The target is a bacterial protein with a GntR-type helix-turn-helix domain, and the binder is a nanobody, numbered sequentially along its chain rather than by an antibody convention.

Target sequence: MEAIRPVRRTLLRDRAYEVIRDAIVGGELEPGAVVRDGELAERLGLSRAPVRQAFSRLVDEGLLESKPQSYTRVTPLLTADVRDAAAVVGALHELVTRTGVPRLTTEGVRAMRAANERFAAAVGAGDVDGALRADDALHDVLVEAAGNGAAAATIARYTPLIRRLERRRFGESSCRSAGLHERLIDACAAGDAEEAVRVTAEIWRTLADLADDD

Starting nanobody: QVQLVESGGGSVQAGGSLRLSCAASGKDLIITGAGWFRQAPGKEREGVAALNVITLSTYYADSVKGRFTVSLDNAKNTVYLQMNSLKPEDTALYYCAANLDYRRVGLDPSTWDYWGQGTQVTVSA

The predicted pose of the binder on its target:
Amino acid sequence: MEAIRPVRRTLLRDRAYEVIRDAIVGGELEPGAVVRDGELAERLGLSRAPVRQAFSRLVDEGLLESKPQSYTRVTPLLTADVRDAAAVVGALHELVTRTGVPRLTTEGVRAMRAANERFAAAVGAGDVDGALRADDALHDVLVEAAGNGAAAATIARYTPLIRRLERRRFGESSCRSAGLHERLIDACAAGDAEEAVRVTAEIWRTLADLADDD
Amino acid sequence: QVQLVESGGGSVQAGGSLRLSCAASGKDLIITGAGWFRQAPGKEREGVAALNVITLSTYYADSVKGRFTVSLDNAKNTVYLQMNSLKPEDTALYYCAANLDYRRVGLDPSTWDYWGQGTQVTVSA
């Protein structure tokens, strides 16, 4: 038993939230699956309070739905909800790209290229989680450069809904994104914010098309 | 970090049963994957059984399906392997394993982070 060591202010509710969110996004907790906070708390070796707090956040974010005195379930994967989330997230990525490109450093561009190399390698290996993490890392460079906390928070709120669909259809749309990533990075390196925004729009339109092809 | 302590090994005649236990301990620990592996003399370590703590999905090697059962007692933070209808070929050193990442739960030893010291199971003909 180690002494108390805060993981940079990580709370059990935040850890429980992350574990459950990732299980929903990964499909281990399938759409429509009934979940109970007491049962999951027992599985994870936690009290009910942090798990109940995690459930509340997951309900607010649209990953769980709760009917009083009936059930709490993983929400269905509705392509319309993903399409709507993708439209909002796409618009915000266009905004952070427009404002982030002029502020991007040489080190930022290198980070984007490294992330895209990891993305391409993960796609080639069939490593879905690795590919999605690398995609996040690539776009996060621009989100951070833009410095818009409201945009960042909103993107983070809706990204899990989008990842649920992307994970199910991995390999169809992600391969196109690798090529579009190269174009985005080249535009960023050239300081061409207009081209970077255009490519960003195409990336997220491709995702919206995936949601329409259900 | 995570400490895993196995118990319950021993000798038994073919057709017998044994129950292995694995006590897990650690600060602020959320174990999401638990598994059992074995290594017979002259062979590579192989996956026997695994449990995804989030979904309660289980995975078994073909050679043990229907005879072995993996389970978890959350109150005791203890993982079990119930072994029934034991055969001489089940003789091996059995290891408990744990993961904090449920997505790496499976029968491939290379995907597991934490390991116990092992407990010997010997099945005589």

The site is mostly helical, with a hydrophobic patch (V19, A23, L29, L44, L46) bordered by charged residues (R15, D22, E28, E42, R43). From the nanobody's CDR1, I30 rests against target R15, L44 and L46, and T32 against V19. In CDR2, I54 meets target V19 and L29, T55 meets E28, and V53 and L56 lie against R43. Framework N74 contacts target E42 and R43, while Y102 of CDR3 covers target D22, A23 and E28.

All structures and binding effects described here are computed predictions, not laboratory measurements. Each round alters the parent, meaning the best design so far.

## Round 1: L56F

L56F, in CDR2, is predicted to weaken binding, and the parent stands. Leucine lies against target R43, but the phenylalanine variant cannot be placed reliably on the target, so no new contacts are available to explain the loss.

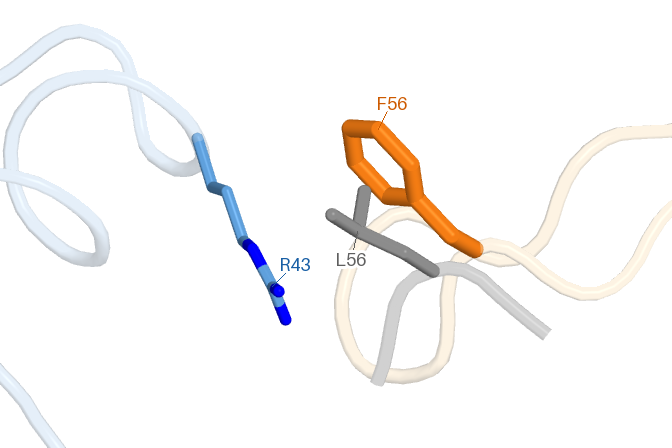
L56F beside target R43, with the old side chain in gray, the new one in orange and target residues in blue. Only one of the repeated predictions is pictured each time, with dashes for its possible hydrogen bonds; the text counts only contacts that most of the models share.

## Round 2: K27N

The CDR1 substitution K27N is predicted to be neutral and is not kept. Neither residue holds a steady contact with the target, which suggests that this positive charge is dispensable. Elsewhere, binder R103 comes against target D129.

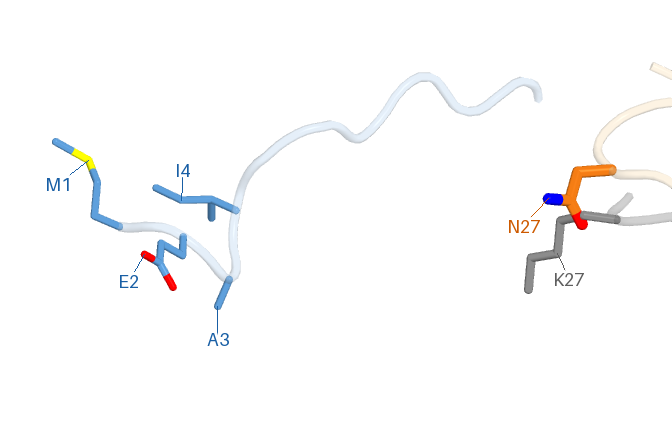
K27N with target M1, E2, A3 and I4.

## Round 3: L29V

With L29V in the binder's CDR1, predicted affinity is essentially unchanged, so leucine stays. Neither side chain engages the target, and shortening it removes no interface packing. Binder R103 gains a contact with target D22, to no evident advantage.

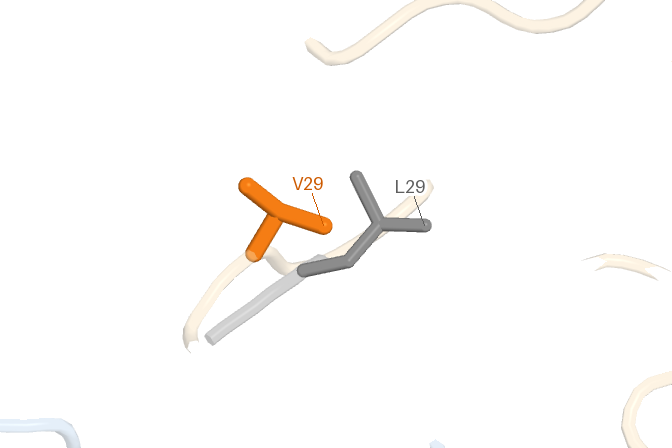
Binder L29V, with no target residue near enough to be shown.

## Round 4: V53D

V53D, in CDR2, is predicted to be deleterious and is dropped. Valine packs against target R43, and although aspartate might seem a natural partner for arginine, the variant has no dependable binding mode. One possible reason is that a carboxylate here sheds water without reaching a good salt-bridge geometry.

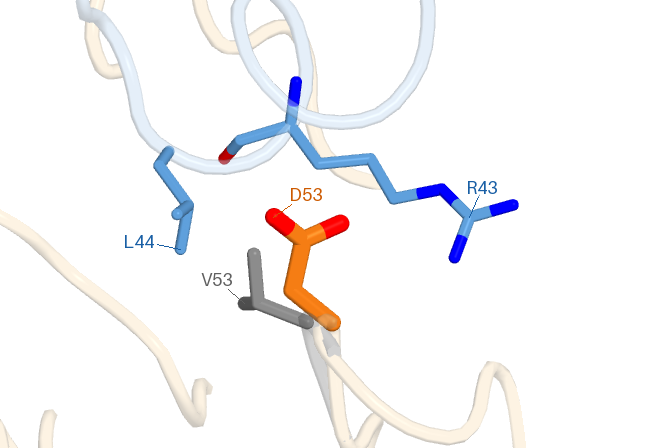
The V53D variant laid onto the parent's pose, with target R43 and L44.

## Round 5: L29D+I54T

Predicted affinity is lower for L29D+I54T, and the parent is retained. Binder L29 has no steady contact, whereas I54 sits on target V19 and L29 and makes a backbone hydrogen bond to R43. The variant's placement is uncertain. A smaller, polar threonine plausibly suits that hydrophobic surface poorly, but the new charge in CDR1 may also contribute.

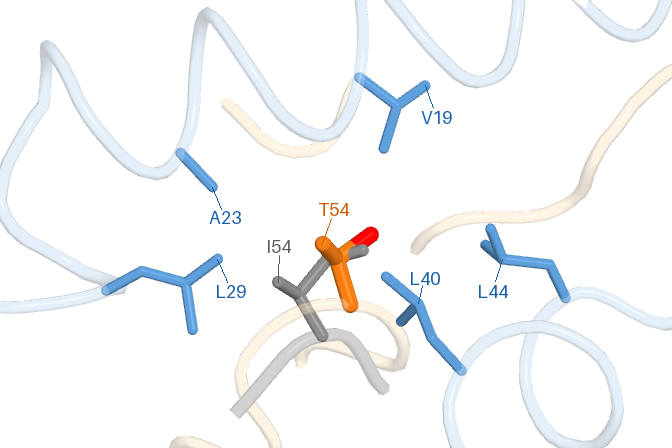
I54T among target V19, A23, L29, L40 and L44.

## Round 6: T55W

T55W is predicted to diminish binding and is discarded. This CDR2 threonine lies against target E28, and with tryptophan no trustworthy complex emerges. The indole may be too large for the space, although no modelled contacts confirm this.

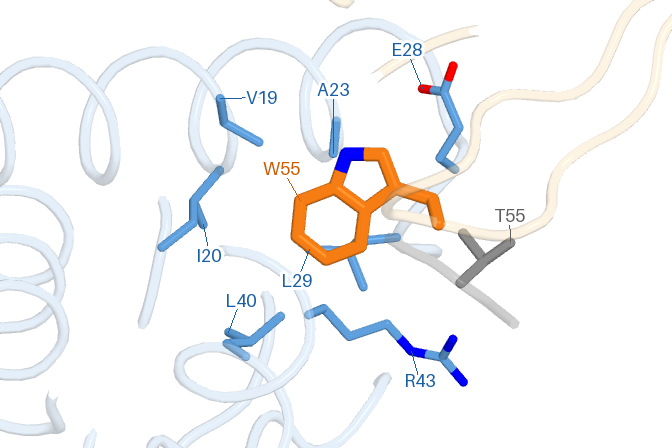
T55W with nearby target residues, including V19, A23, E28, L29 and R43.

## Round 7: L29I+R103D

Predicted affinity is far higher with L29I+R103D, which becomes the parent. Binder position 29 still has no steady contact. In CDR3, R103 lies close to the like charge of target R133, and aspartate removes that pairing without forming a stable contact of its own. Relief of repulsion is a reasonable inference, though the round does not separate the two substitutions.

Other contacts shift too. Binder N52 gains a hydrogen bond to target E28, binder N74 exchanges its contacts with target E42 for packing on L44, and binder Y102 loses a hydrogen bond to the target D22 backbone.

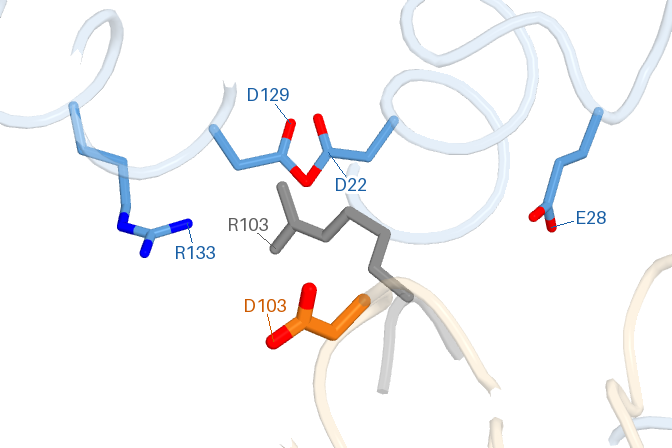
R103D with target D22, E28, D129 and R133.

## Round 8: L100Q

In CDR3, L100Q is predicted to weaken binding, so leucine remains. Leucine grazes target R15 and V19, while glutamine brushes only R15. Binder V53 and L72 gain contacts with target R43, and binder T55 with target L29, but binder N74 loses its hydrogen bond to the R43 backbone and its packing on L44. A nonpolar residue may better suit this edge of the patch.

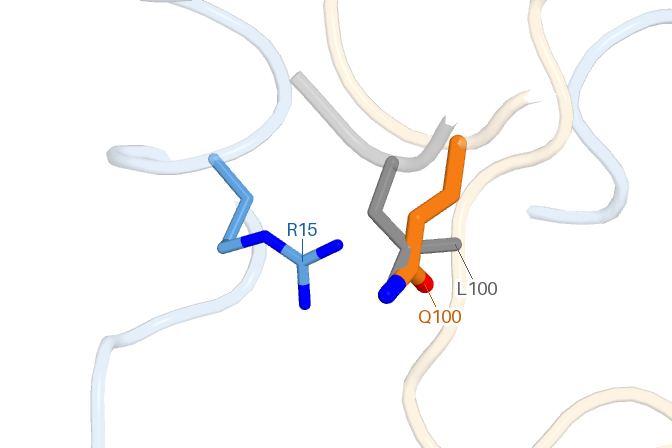
L100Q beside target R15.

## Round 9: N52Q

N52Q, in CDR2, is predicted to boost binding and is carried forward. Asparagine hydrogen-bonds to target E28, whereas glutamine, one methylene longer, packs against it. The longer side chain may simply fit better, so giving up a hydrogen bond need not be costly. The gain comes even as binder R104 approaches the like charge of target R167.

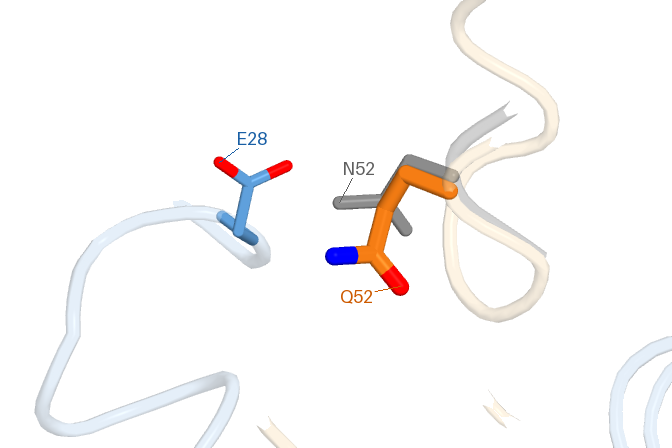
N52Q beside target E28.

## Round 10: I31L+Y102S

Together, I31L+Y102S are predicted to be strongly deleterious, and neither is kept. At CDR1 position 31, both residues only skim target L44. Binder Y102, however, spreads across target D22, A23 and E28, and serine retains none of this packing. Loss of the ring is the likelier cause, although it is not tested alone here. A backbone hydrogen bond to target R15 also passes from binder L100 to binder D28.

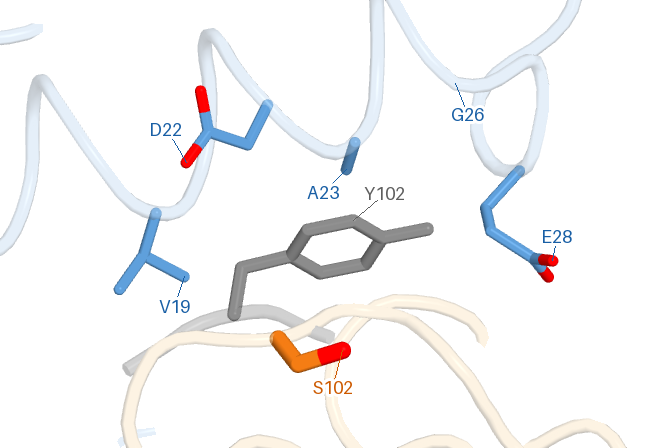
Y102S with target V19, D22, A23, G26 and E28.

## Round 11: I54L+D101M

I54L+D101M leaves predicted affinity about level, and the parent is unchanged. Leucine at 54 keeps the contact with target V19 and the backbone hydrogen bond to R43, while trading target A23 and L29 for L44. Methionine at 101 in CDR3 gives up a salt bridge to target R15, which gains a backbone hydrogen bond from binder D28. Either both substitutions are tolerated or their effects cancel.

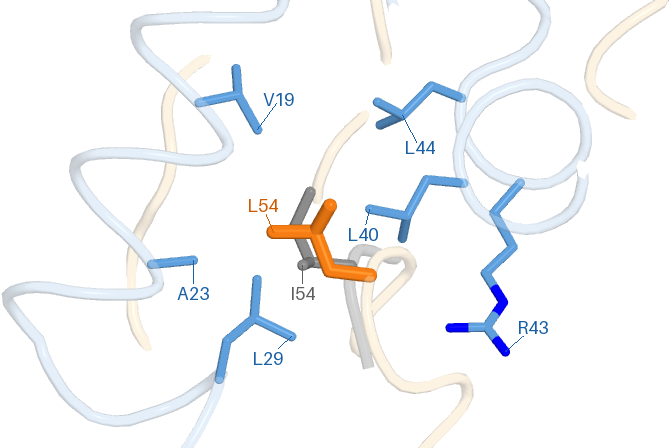
I54L among target V19, A23, L29, L40, R43 and L44.

## Round 12: Y102F

Y102F is predicted to diminish binding, and tyrosine stays. Both rings cover target D22, A23 and E28, so the packing partners do not explain the difference. The missing hydroxyl probably matters on this acidic surface: tyrosine hydrogen-bonds to target E28 in the starting complex, although that bond is not evident in the current parent.

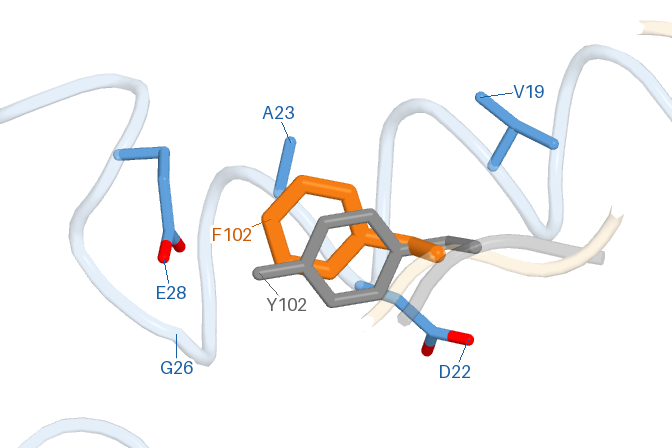
Y102F with target V19, D22, A23, G26 and E28.

## Round 13: I30L

The predicted effect of I30L is neutral, and it is not adopted. Both isomers pack from CDR1 against target R15, L44 and L46, suggesting that hydrophobic bulk matters more here than branching. The salt bridge from binder D101 to target R15 disappears with little apparent cost.

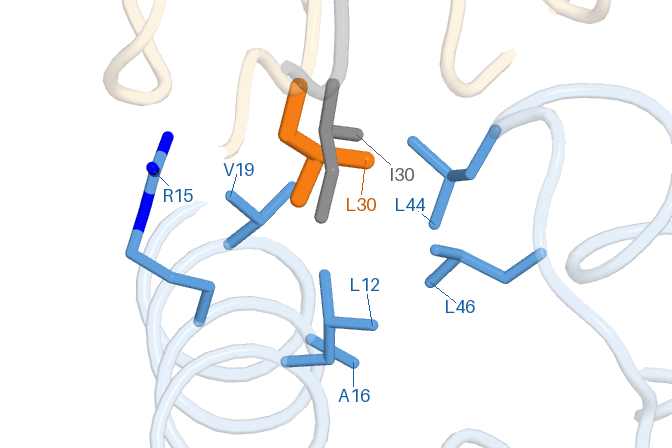
I30L among target L12, R15, A16, V19, L44 and L46.

## Round 14: Y102K

With Y102K, predicted affinity is lower, so the parent stands. Lysine might be expected to pair with target D22 or E28, yet it makes no lasting contact, and the ring's packing is lost. New contacts from binder I54 to target L40, and from binder D103 to target D22 and A23, do not compensate. Opposite charge alone seems a poor replacement for tyrosine's broad surface.

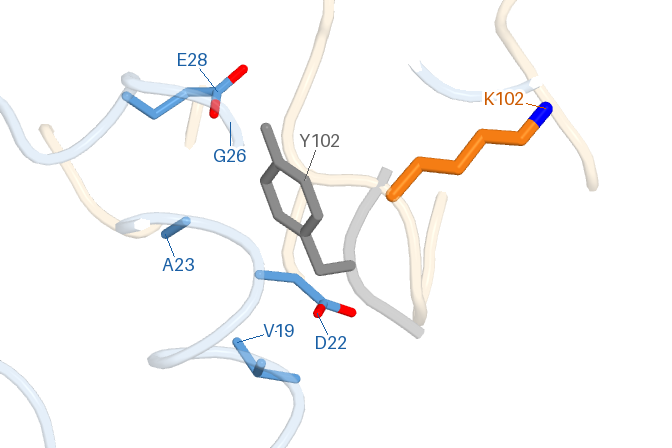
Y102K with target V19, D22, A23, G26 and E28.

## Round 15: L56W

L56W is predicted to strengthen binding and joins the parent. Like leucine, tryptophan lies against target R43, where its indole could offer a wider surface and a cation–π interaction. Binder R104 also no longer sits near target R167. Aromaticity alone cannot be the explanation, since phenylalanine fares poorly in round 1. The difference may lie in the indole itself or in the substitutions acquired since then.

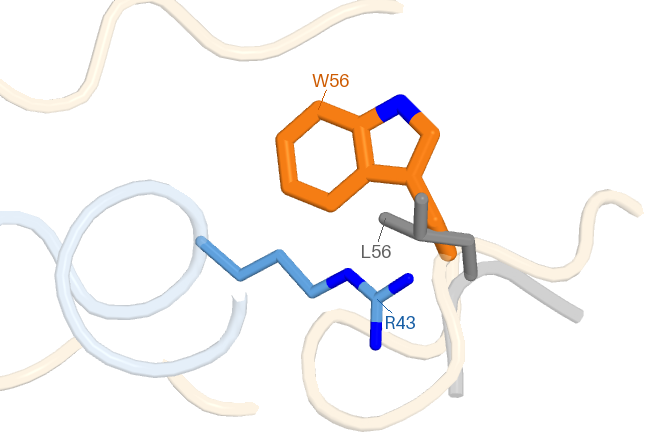
L56W beside target R43.

## Round 16: D103R+G106N

Predicted affinity is much lower for the CDR3 pair D103R+G106N, which is rejected. The restored arginine forms a salt bridge with target D22 but again lies near target R133, while position 106 has no steady contact either way. Binder Y102 gains hydrogen bonds to the target backbone and binder I30 reaches target A16, but Q52 loses its packing on target E28, as does I54 on target V19 and A23.

Read with round 7, this suggests that arginine at 103 costs more than its salt bridge returns, although both rounds include a second substitution.

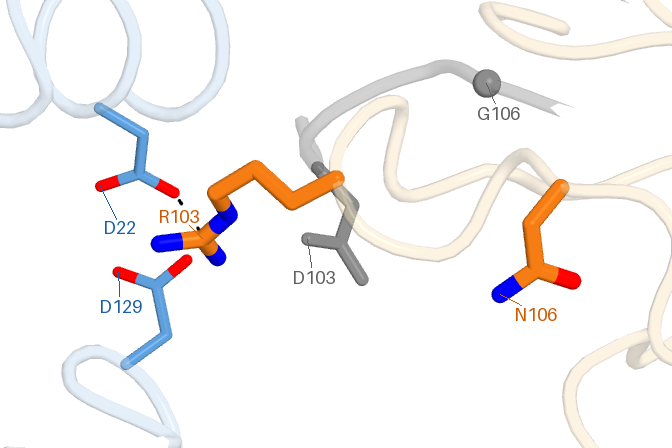
D103R+G106N with target D22 and D129.

## Round 17: L100V

L100V is predicted to be neutral, and leucine is retained. Valine loses the light contact with target R15 but still grazes V19. Glutamine does the reverse in round 8, so a nonpolar group near target V19 may be the more useful feature.

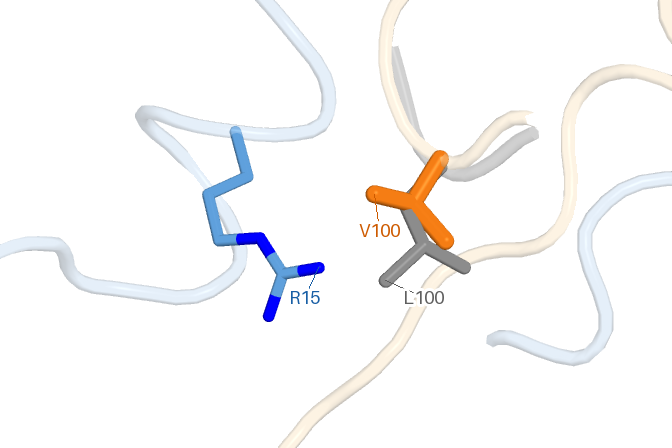
L100V beside target R15.

## Round 18: D101N

D101N makes no appreciable difference to predicted affinity and is not taken up. In this parent, neither aspartate nor asparagine steadily engages the target. The earlier salt bridge to target R15 is already absent, consistent with this charge contributing little.

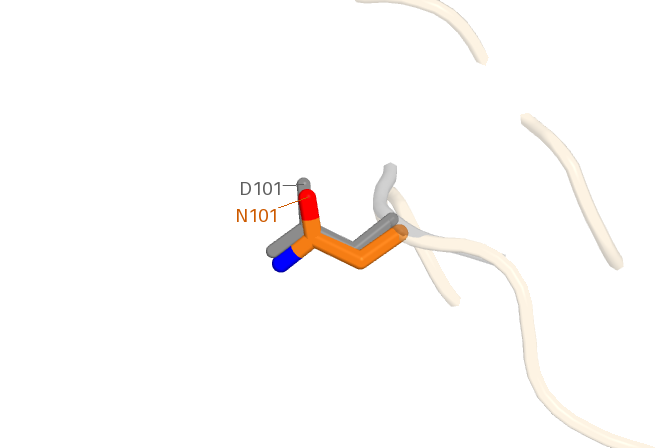
D101N, with no target residue near enough to be shown.

## What the target asks of a binder

The best design overall is the round 15 variant, carrying L29I+N52Q+L56W+R103D. Its predicted affinity is far higher than that of the starting nanobody, and its interface is modelled with confidence.

Final nanobody: QVQLVESGGGSVQAGGSLRLSCAASGKDIIITGAGWFRQAPGKEREGVAALQVITWSTYYADSVKGRFTVSLDNAKNTVYLQMNSLKPEDTALYYCAANLDYDRVGLDPSTWDYWGQGTQVTVSA

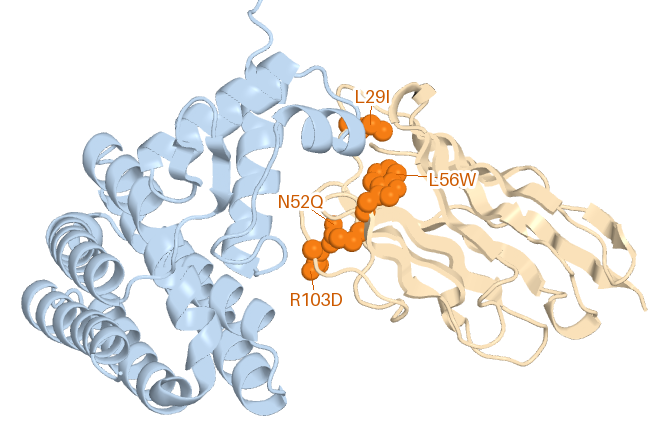
The final complex, with the target in pale blue, the binder in pale orange and the side chains that differ from the start as orange spheres.

The predictions favor aliphatic side chains at binder positions 30, 53 and 54, covering the target surface around V19, L29, R43, L44 and L46. At its charged border, they favor tryptophan at 56 against target R43, glutamine at 52 and threonine at 55 against target E28, and tyrosine at 102, with both ring and hydroxyl, across target D22, A23 and E28. Three positions that are never varied complete the interface: binder D28 forms a salt bridge with target R9, T32 rests on target V19, and N74 hydrogen-bonds to the backbone of target E42 and R43.

Near target R133, designs with aspartate at binder position 103 are favored over those with arginine, though that exchange is never isolated. Position 100 appears best kept nonpolar, while 27 and 101 tolerate the substitutions tried. The predictions argue against aspartate at 53, tryptophan at 55 and replacement of Y102. More tentatively, they disfavor a polar residue at 54, tested only in a pair, and phenylalanine at 56, tested only in the starting nanobody.